# Squalene synthase HpnD and a nanobody: an interface worked one replacement at a time

The target is squalene synthase HpnD from Verrucomicrobiota; the sequence shown may be one domain of it.

Target sequence: MSDCSPEEITKKSKSNLAFALYGLPKKRRTDMVTFYAFCRIVDDLADETEKPKKEREAELLRWKNGIENGFSSPNEIQLRIEDLINRHGIERELFIDLIRGMEMDLNGEAYETFDDLKLYCYRVASVVGLISLKLFGANFERSMDYAINLGYALQLTNIIRDLAEDYSLGRVYLPHEEIVSFGLSNNTLVESSGSKSFLELMKFQAERADVFYNIANEKLPPEDFRALKTARSMGKIYRSLLTKMKKDNFRVVEKRYRINSFKKIFLMIVS

Starting nanobody, numbered sequentially along the chain: DVQLQASGGGSVQAGGSLRLSCVASQNLSRFKFMGWYRQVPGSQRERVALIAPFAADYAGSVEGRFTISRDNAKNSIYLQMNNLKPEDSAVYYCRAYFVNSYWGQGTQVTVSS

In silico complex, binder last:
Amino acid sequence: MSDCSPEEITKKSKSNLAFALYGLPKKRRTDMVTFYAFCRIVDDLADETEKPKKEREAELLRWKNGIENGFSSPNEIQLRIEDLINRHGIERELFIDLIRGMEMDLNGEAYETFDDLKLYCYRVASVVGLISLKLFGANFERSMDYAINLGYALQLTNIIRDLAEDYSLGRVYLPHEEIVSFGLSNNTLVESSGSKSFLELMKFQAERADVFYNIANEKLPPEDFRALKTARSMGKIYRSLLTKMKKDNFRVVEKRYRINSFKKIFLMIVS
Amino acid sequence: DVQLQASGGGSVQAGGSLRLSCVASQNLSRFKFMGWYRQVPGSQRERVALIAPFAADYAGSVEGRFTISRDNAKNSIYLQMNNLKPEDSAVYYCRAYFVNSYWGQGTQVTVSS
């Protein structure tokens, strides 16, 4: 992994990534592959169980320090990330926030309020959208609210879809105060599947995700409609998944709603 | 863009009552959660009472003594506090949220023993 090129990392993801990159200028395709490879590396450090936690913590810290202060012996992807940051004038804090989001996952952070969860969603999803605005050549200032709110919508959709898988790994992303207000607890949430309280909690979460999709659509500037075609397509795909889960009464324990991660789909869809 | 104005705090003897009010600048019906939180200096803000889609939820320390309510026609949230104890002394904040969270400026409650 550490010596793999961004192209090799992308290929190993077992995705139709070439399809998603079709229609982009070669230079932008290369930039998207580089960014996706970075996302995969930091996601894997947070989620993988093959390495000790302390080793993964140290690697995330090395990435964060290197992005902030420079890498002393950069590998190929680190050099390409530096080049990408400089060429597009991307704020380094965006990459650092993404790494902070991965640290939150590695540390198993719990969220008491929606404001706490929203910070996590910003870091792991909205930031990806913000960096992508630069890579697509969109107007950052006019489109940043679109990217931020679409990120919230996509991540909330994932949290709903992945409830049972996350729970099996000891993770509950839904805000604790909301779970208890519906008469449920973090420790018995999945066992409550099928109850009226569970259905009402999940309907509430889905309704909120739908509002973020609407806000994102309202914030989409007309001049970036073409540049953001990939993001718009991904939004439609994930929103249709949310609709399917609502129609099925959120059978997220009994079945897995199959769709690739939004980062992977993001790269699969033509811009 | 939504402003919440909290009022009704003050000083009261133990065993007394107070009623807190929170007036919103916009229609409260657009929010799914509304609540009261309190904070003692140097401590984290804690949830006191919350109106949720199903029912009101109360902290154990205030259950049976405090009642949260809302009046959508007046864009107001209320906290009726009965049988007050010195440990209820705090700054009380109202909150309304769904996709965004909005907080009132706080109102001081002081309960003398």

Every structure here, and every effect on binding, is computed by a model that predicts structures and scores their interfaces; nothing has been measured.

## CDR1 and CDR3 against the target's helices

Problem: Position 33 of the binder lies in CDR1 and holds a phenylalanine. What does p.Phe33Val do to the starting design, which serves as the first template?

Solution: The replacement is predicted to be harmful, and the template stays as it is. Phe33 lies against the target's Glu178, Phe182 and Phe204, whereas Val33 keeps only Phe204. Nearby, the binder's Phe54 also loses its contact with Phe182. The likely reason is size: valine has too little surface to cover what the aromatic ring covers.

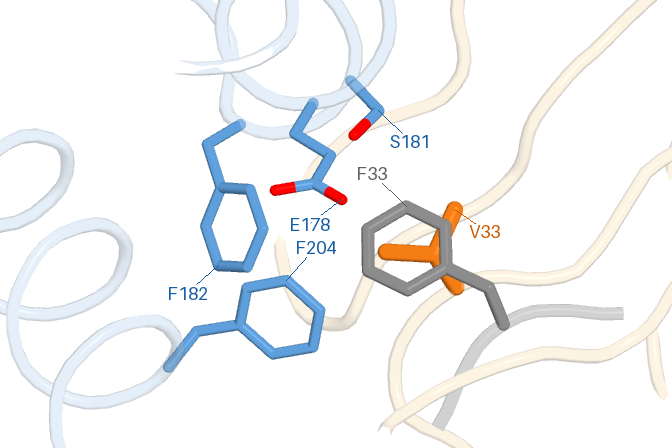
Close-up of p.Phe33Val, with the old side chain in gray, the new one in orange and the target's Glu178, Ser181, Phe182 and Phe204 in blue. In every panel, a dashed line is a polar contact in that particular model; some don't hold up in repeat predictions, and the text doesn't count them.

Problem: Tyr97 sits in CDR3. What follows from p.Tyr97Phe, which removes only a hydroxyl group?

Solution: This step is predicted to be harmless, ranking about level with the template, which is kept. Tyr97 rests on the target's Phe114 and hydrogen-bonds to Glu177 and Glu178. Phe97 has only slight contact with the two glutamates, and the binder's Arg47 loses its salt bridge with Glu177. Phenylalanine cannot make the side-chain hydrogen bonds, so their loss is expected. Why it costs nothing is less clear, though small new contacts from Ala52 to Ser181 and from Asp57 to Val180 may compensate.

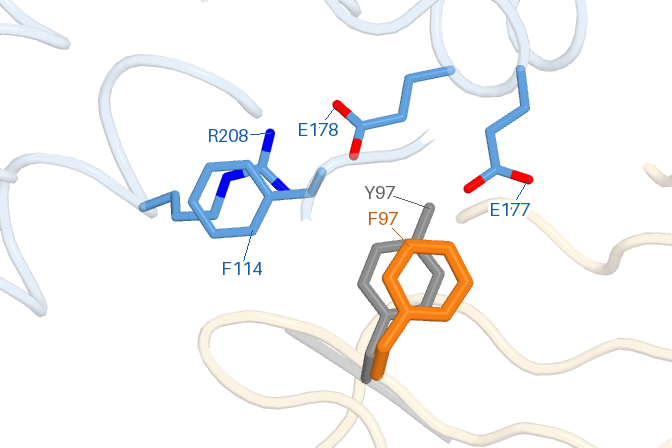
Close-up of p.Tyr97Phe, with the target's Phe114, Glu177, Glu178 and Arg208.

Problem: Back in CDR1, the template still carries Phe33. How does p.Phe33Ile compare with it?

Solution: Little changes overall: the replacement is predicted to be harmless, and the template is again retained. Ile33 touches Glu178, Phe182 and Phe204, as Phe33 does, and adds Ser181. Elsewhere the binder's Arg47 gives up its contacts with Glu177, while Ala52, Ala55 and Asp57 gain small ones. Isoleucine is greasy and larger than valine, which probably lets it hold the surface that valine leaves bare.

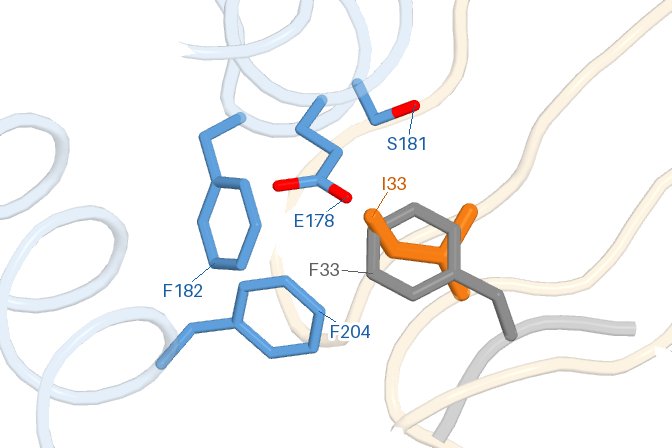
Close-up of p.Phe33Ile, with the target's Glu178, Ser181, Phe182 and Phe204.

Problem: Val99 is a CDR3 residue. What is the effect of p.Val99Ile, which lengthens a greasy side chain slightly?

Solution: It is predicted to be helpful, so Ile99 is carried forward in the new template. The listed contacts at this position are the same before and after: the side chain lies against the target's Arg208, Val211 and Phe212, and the residue's own backbone hydrogen-bonds to Lys118. The gain may come from isoleucine's extra greasy surface beside Val211 and Phe212, although the contact list itself does not show it.

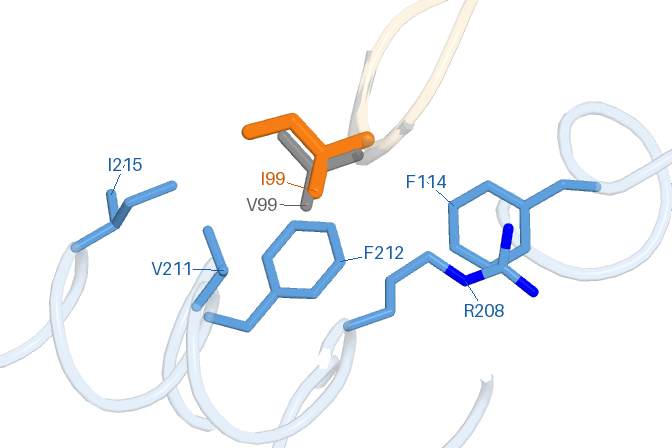
Close-up of p.Val99Ile, with the target's Phe114, Arg208, Val211, Phe212 and Ile215.

Problem: Two CDR3 residues now change together, in p.Arg95Tyr/p.Tyr97Arg. What becomes of the interface when the arginine is lost from one position and introduced at the other?

Solution: The pair is predicted to be strongly harmful, and the template with Ile99 remains. There, Arg95 forms salt bridges with the target's Asp115 and Glu177 and lies against Thr113, while Tyr97 hydrogen-bonds to Glu177 and Glu178. After the change, neither new side chain is placed reliably enough to read its contacts. Losing the positive charge at 95, opposite two acids, is a plausible cause, but the step does not separate the two replacements.

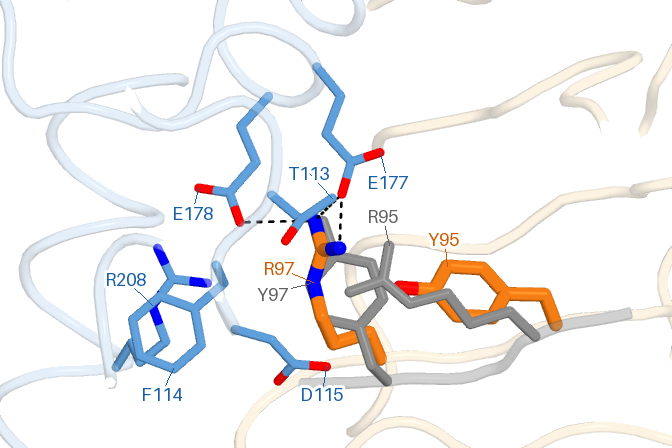
Close-up of p.Arg95Tyr/p.Tyr97Arg, with the target's Thr113, Phe114, Asp115, Glu177, Glu178 and Arg208.

## CDR2 and its CDR1 neighbours

Problem: Phe54 belongs to CDR2. What happens on p.Phe54Lys, which trades an aromatic ring for a positive charge?

Solution: The trade is predicted to be helpful, and Lys54 joins the template. This is surprising on contacts alone. Phe54 rests on the target's Phe182 and Glu200; Lys54 loses both and comes near Lys196, a like charge that should if anything repel it. Ala52 also loses its contact with Ser181. The listed contacts do not explain the improvement.

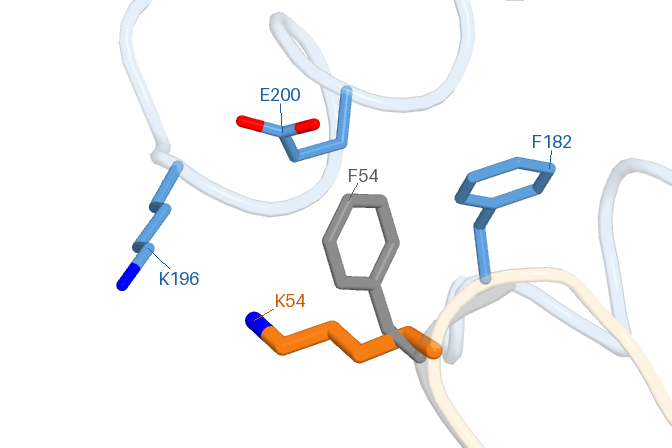
Close-up of p.Phe54Lys, with the target's Phe182, Lys196 and Glu200.

Problem: With Lys54 in place, position 33 is varied again. Does p.Phe33Trp, a larger aromatic residue, suit the site?

Solution: No: it is predicted to be harmful, and Phe33 stays in the template. In this template Phe33 contacts Glu178 and Phe204. Trp33 keeps Glu178, gains Phe182 and a hydrogen bond to Ser181, but loses Phe204. The binder's Phe98 also loses its contact with Val211. Tryptophan may simply be too bulky for the space that phenylalanine fills, so that new contacts come at the expense of old ones.

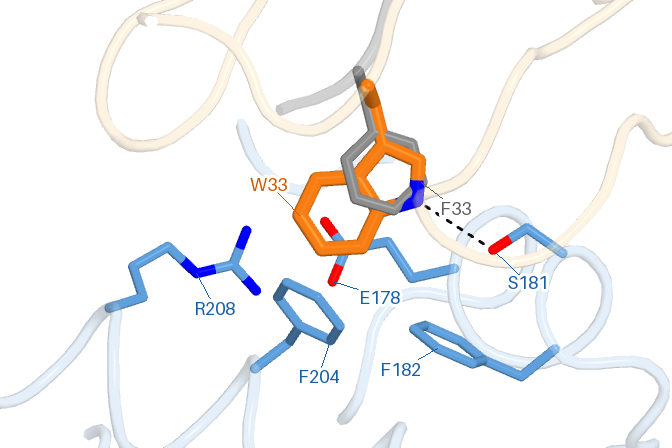
Close-up of p.Phe33Trp, with the target's Glu178, Ser181, Phe182, Phe204 and Arg208.

Problem: The next step joins a CDR1 and a CDR2 position, p.Lys32Arg/p.Ala52Ser. What does the pair do?

Solution: Together the two are predicted to be helpful, and both enter the template. Arg32 does what Lys32 did, lying against the target's Phe204 and pairing its positive charge with Glu207. Position 52 changes more: Ala52 has only marginal contact with Ser181, whereas the side chain of Ser52 hydrogen-bonds to that residue's backbone. Serine's hydroxyl makes this bond possible and alanine has none, but the step cannot say how much each replacement contributes.

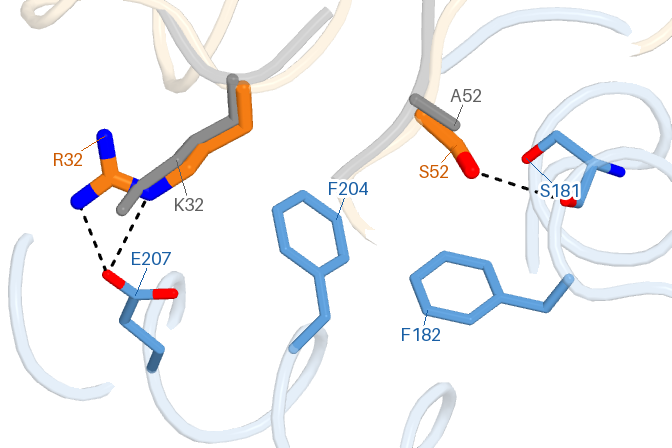
Close-up of p.Lys32Arg/p.Ala52Ser, with the target's Ser181, Phe182, Phe204 and Glu207.

Problem: Ala55 is a small CDR2 residue at the edge of the contact. What does p.Ala55Lys bring?

Solution: The replacement is predicted to be strongly harmful, and Ala55 is kept. Position 55 itself gains almost nothing, going from a faint contact with the target's Ser181 to faint contacts with Ser181 and Gly183. The losses are next door: Ser52 no longer hydrogen-bonds to Ser181, and Pro53 and Lys54 both come away from Phe182. A long, charged side chain probably crowds this spot and disturbs its neighbours.

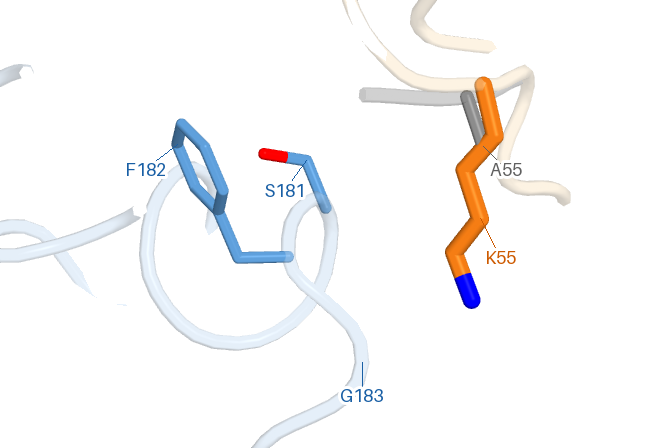
Close-up of p.Ala55Lys, with the target's Ser181, Phe182 and Gly183.

## The far end of CDR3

Problem: Asn100 follows Ile99 in CDR3. What is the consequence of p.Asn100Leu, similar in size but greasy?

Solution: A strongly harmful effect is predicted, leaving the template unchanged. Asn100 hydrogen-bonds to the target's Lys118, and Leu100 only grazes that lysine. Tyr97 also loses its contacts with Phe114 and Glu178. Leucine has no polar group to offer Lys118, which is the simplest reading of the drop.

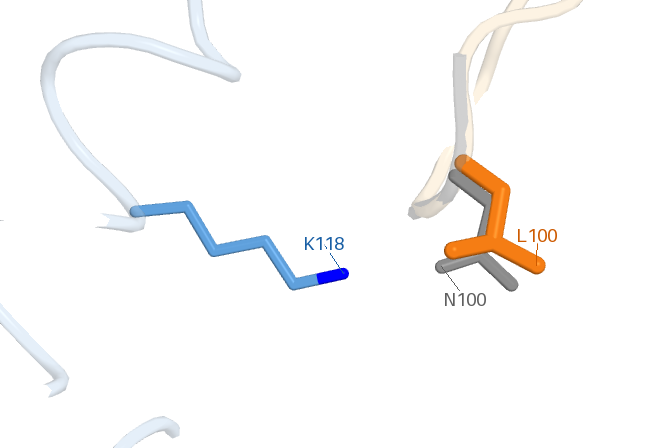
Close-up of p.Asn100Leu, with the target's Lys118.

Problem: Phe98 is the aromatic residue of this stretch. How does the design respond to p.Phe98Asp?

Solution: Badly, for this too is predicted to be strongly harmful, and Phe98 remains. Phe98 spreads over the target's Phe204, Glu207, Arg208 and Val211, while Asp98 keeps only a trace of contact with Phe204. Phe33 and Pro53 both lose their contact with Phe182 as well. A short, negatively charged side chain cannot replace the broad greasy surface of an aromatic ring.

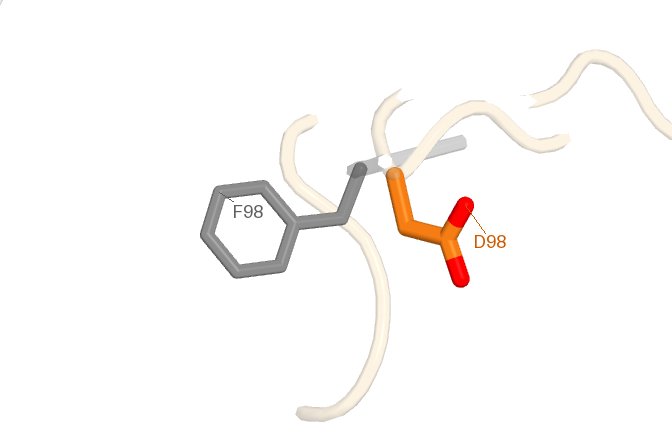
Close-up of p.Phe98Asp, with the old binder laid onto the new pose and no target residue close enough to be drawn.

Problem: Ser101 comes next along the loop. What does p.Ser101Gly, which removes the whole side chain, do?

Solution: Small as it is, the replacement is predicted to be strongly harmful, and the template is kept. Ser101 hydrogen-bonds to the target's Asp115, but Gly101 has no side chain with which to do so. Other contacts go too, including Ser52's hydrogen bond to Ser181 and Phe33's contact with Phe182, while Pro53 gains Phe204. The missing hydroxyl is a likely part of the cause.

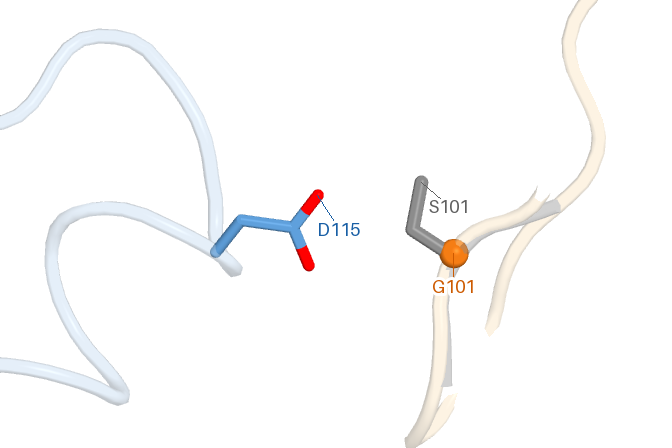
Close-up of p.Ser101Gly, with the target's Asp115.

## CDR2, CDR3 and CDR1 revisited

Problem: Two replacements already seen singly are now combined, p.Ala55Lys/p.Phe98Asp. Does either make up for the other?

Solution: The combination is predicted to be strongly harmful, like each replacement alone, and the template does not change. Neither Lys55 nor Asp98 is positioned with enough confidence to describe its contacts. What is given up is clear: Phe98's broad contact with the target's Phe204, Glu207, Arg208 and Val211. Nothing suggests that the added positive charge compensates for the lost aromatic surface.

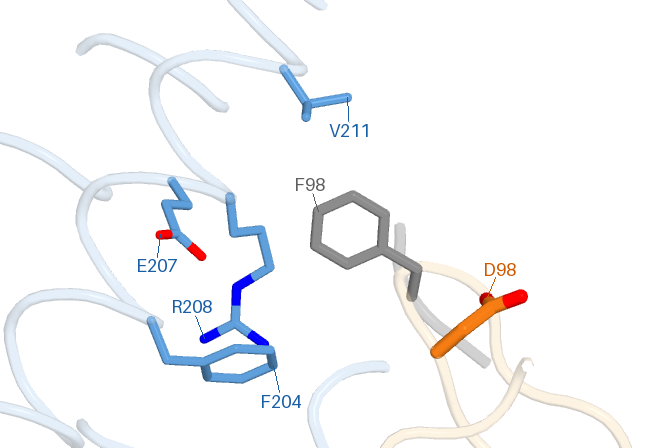
Close-up of p.Phe98Asp from the paired step, with the target's Phe204, Glu207, Arg208 and Val211.

Problem: Position 33 is examined once more. What does p.Phe33Tyr, which only adds a hydroxyl group, do to the template?

Solution: It is predicted to be strongly harmful, so Phe33 stays. Yet Tyr33 keeps the contacts with Glu178, Phe182 and Phe204, and adds packing and a hydrogen bond to Ser181. Meanwhile Ser52 loses its own hydrogen bond to Ser181, and Pro53 leaves Phe182. Those losses may contribute, but the contacts do not account for so large a drop.

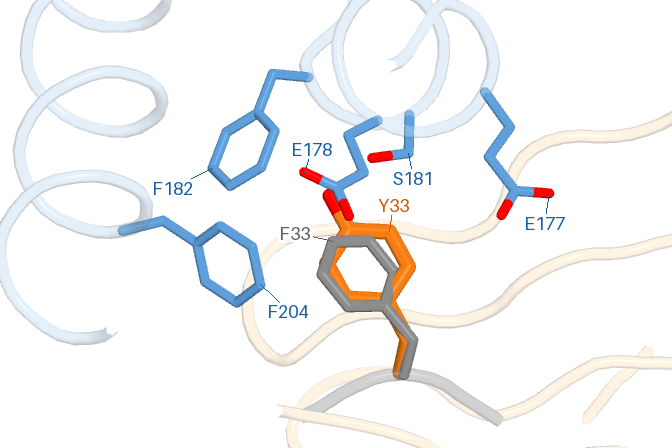
Close-up of p.Phe33Tyr, with the target's Glu177, Glu178, Ser181, Phe182 and Phe204.

The best design is therefore the template carrying Arg32, Ser52, Lys54 and Ile99, predicted to be far better than the starting nanobody.

Best design: DVQLQASGGGSVQAGGSLRLSCVASQNLSRFRFMGWYRQVPGSQRERVALISPKAADYAGSVEGRFTISRDNAKNSIYLQMNNLKPEDSAVYYCRAYFINSYWGQGTQVTVSS

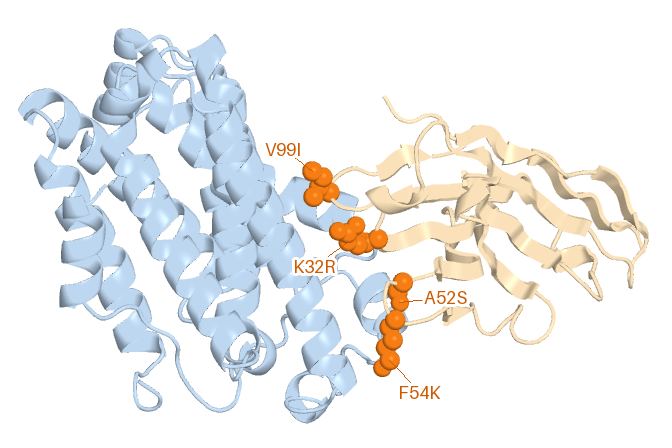
The whole final complex, with the target in pale blue, the binder in pale orange and the side chains that differ from the start as orange spheres.

## What this target wants from a binder

The predictions favor a greasy centre ringed by matched charges and hydrogen bonds. At position 33, phenylalanine facing Phe182 and Phe204 serves well and isoleucine about equally; valine, tryptophan and tyrosine are all disfavored. Position 98 needs a broad greasy surface such as phenylalanine, not aspartate. Position 99 prefers isoleucine to valine.

Around this centre, the target's acids call for positive charge. Arg32 faces Glu207, as lysine did before it, and Arg95 faces Asp115 and Glu177, although position 95 is tested only alongside 97. At 97, tyrosine and phenylalanine rank about the same. Asn100 and Ser101 appear to need their polar side chains, opposite Lys118 and Asp115.

In CDR2, a small residue is favored at 55, where lysine is harmful, while lysine at 54 is helpful for reasons the contacts leave open. Serine at 52 looks useful, and its hydrogen bond to Ser181 is missing in several strongly harmful steps, but it arrives together with Arg32 and its own share is unknown.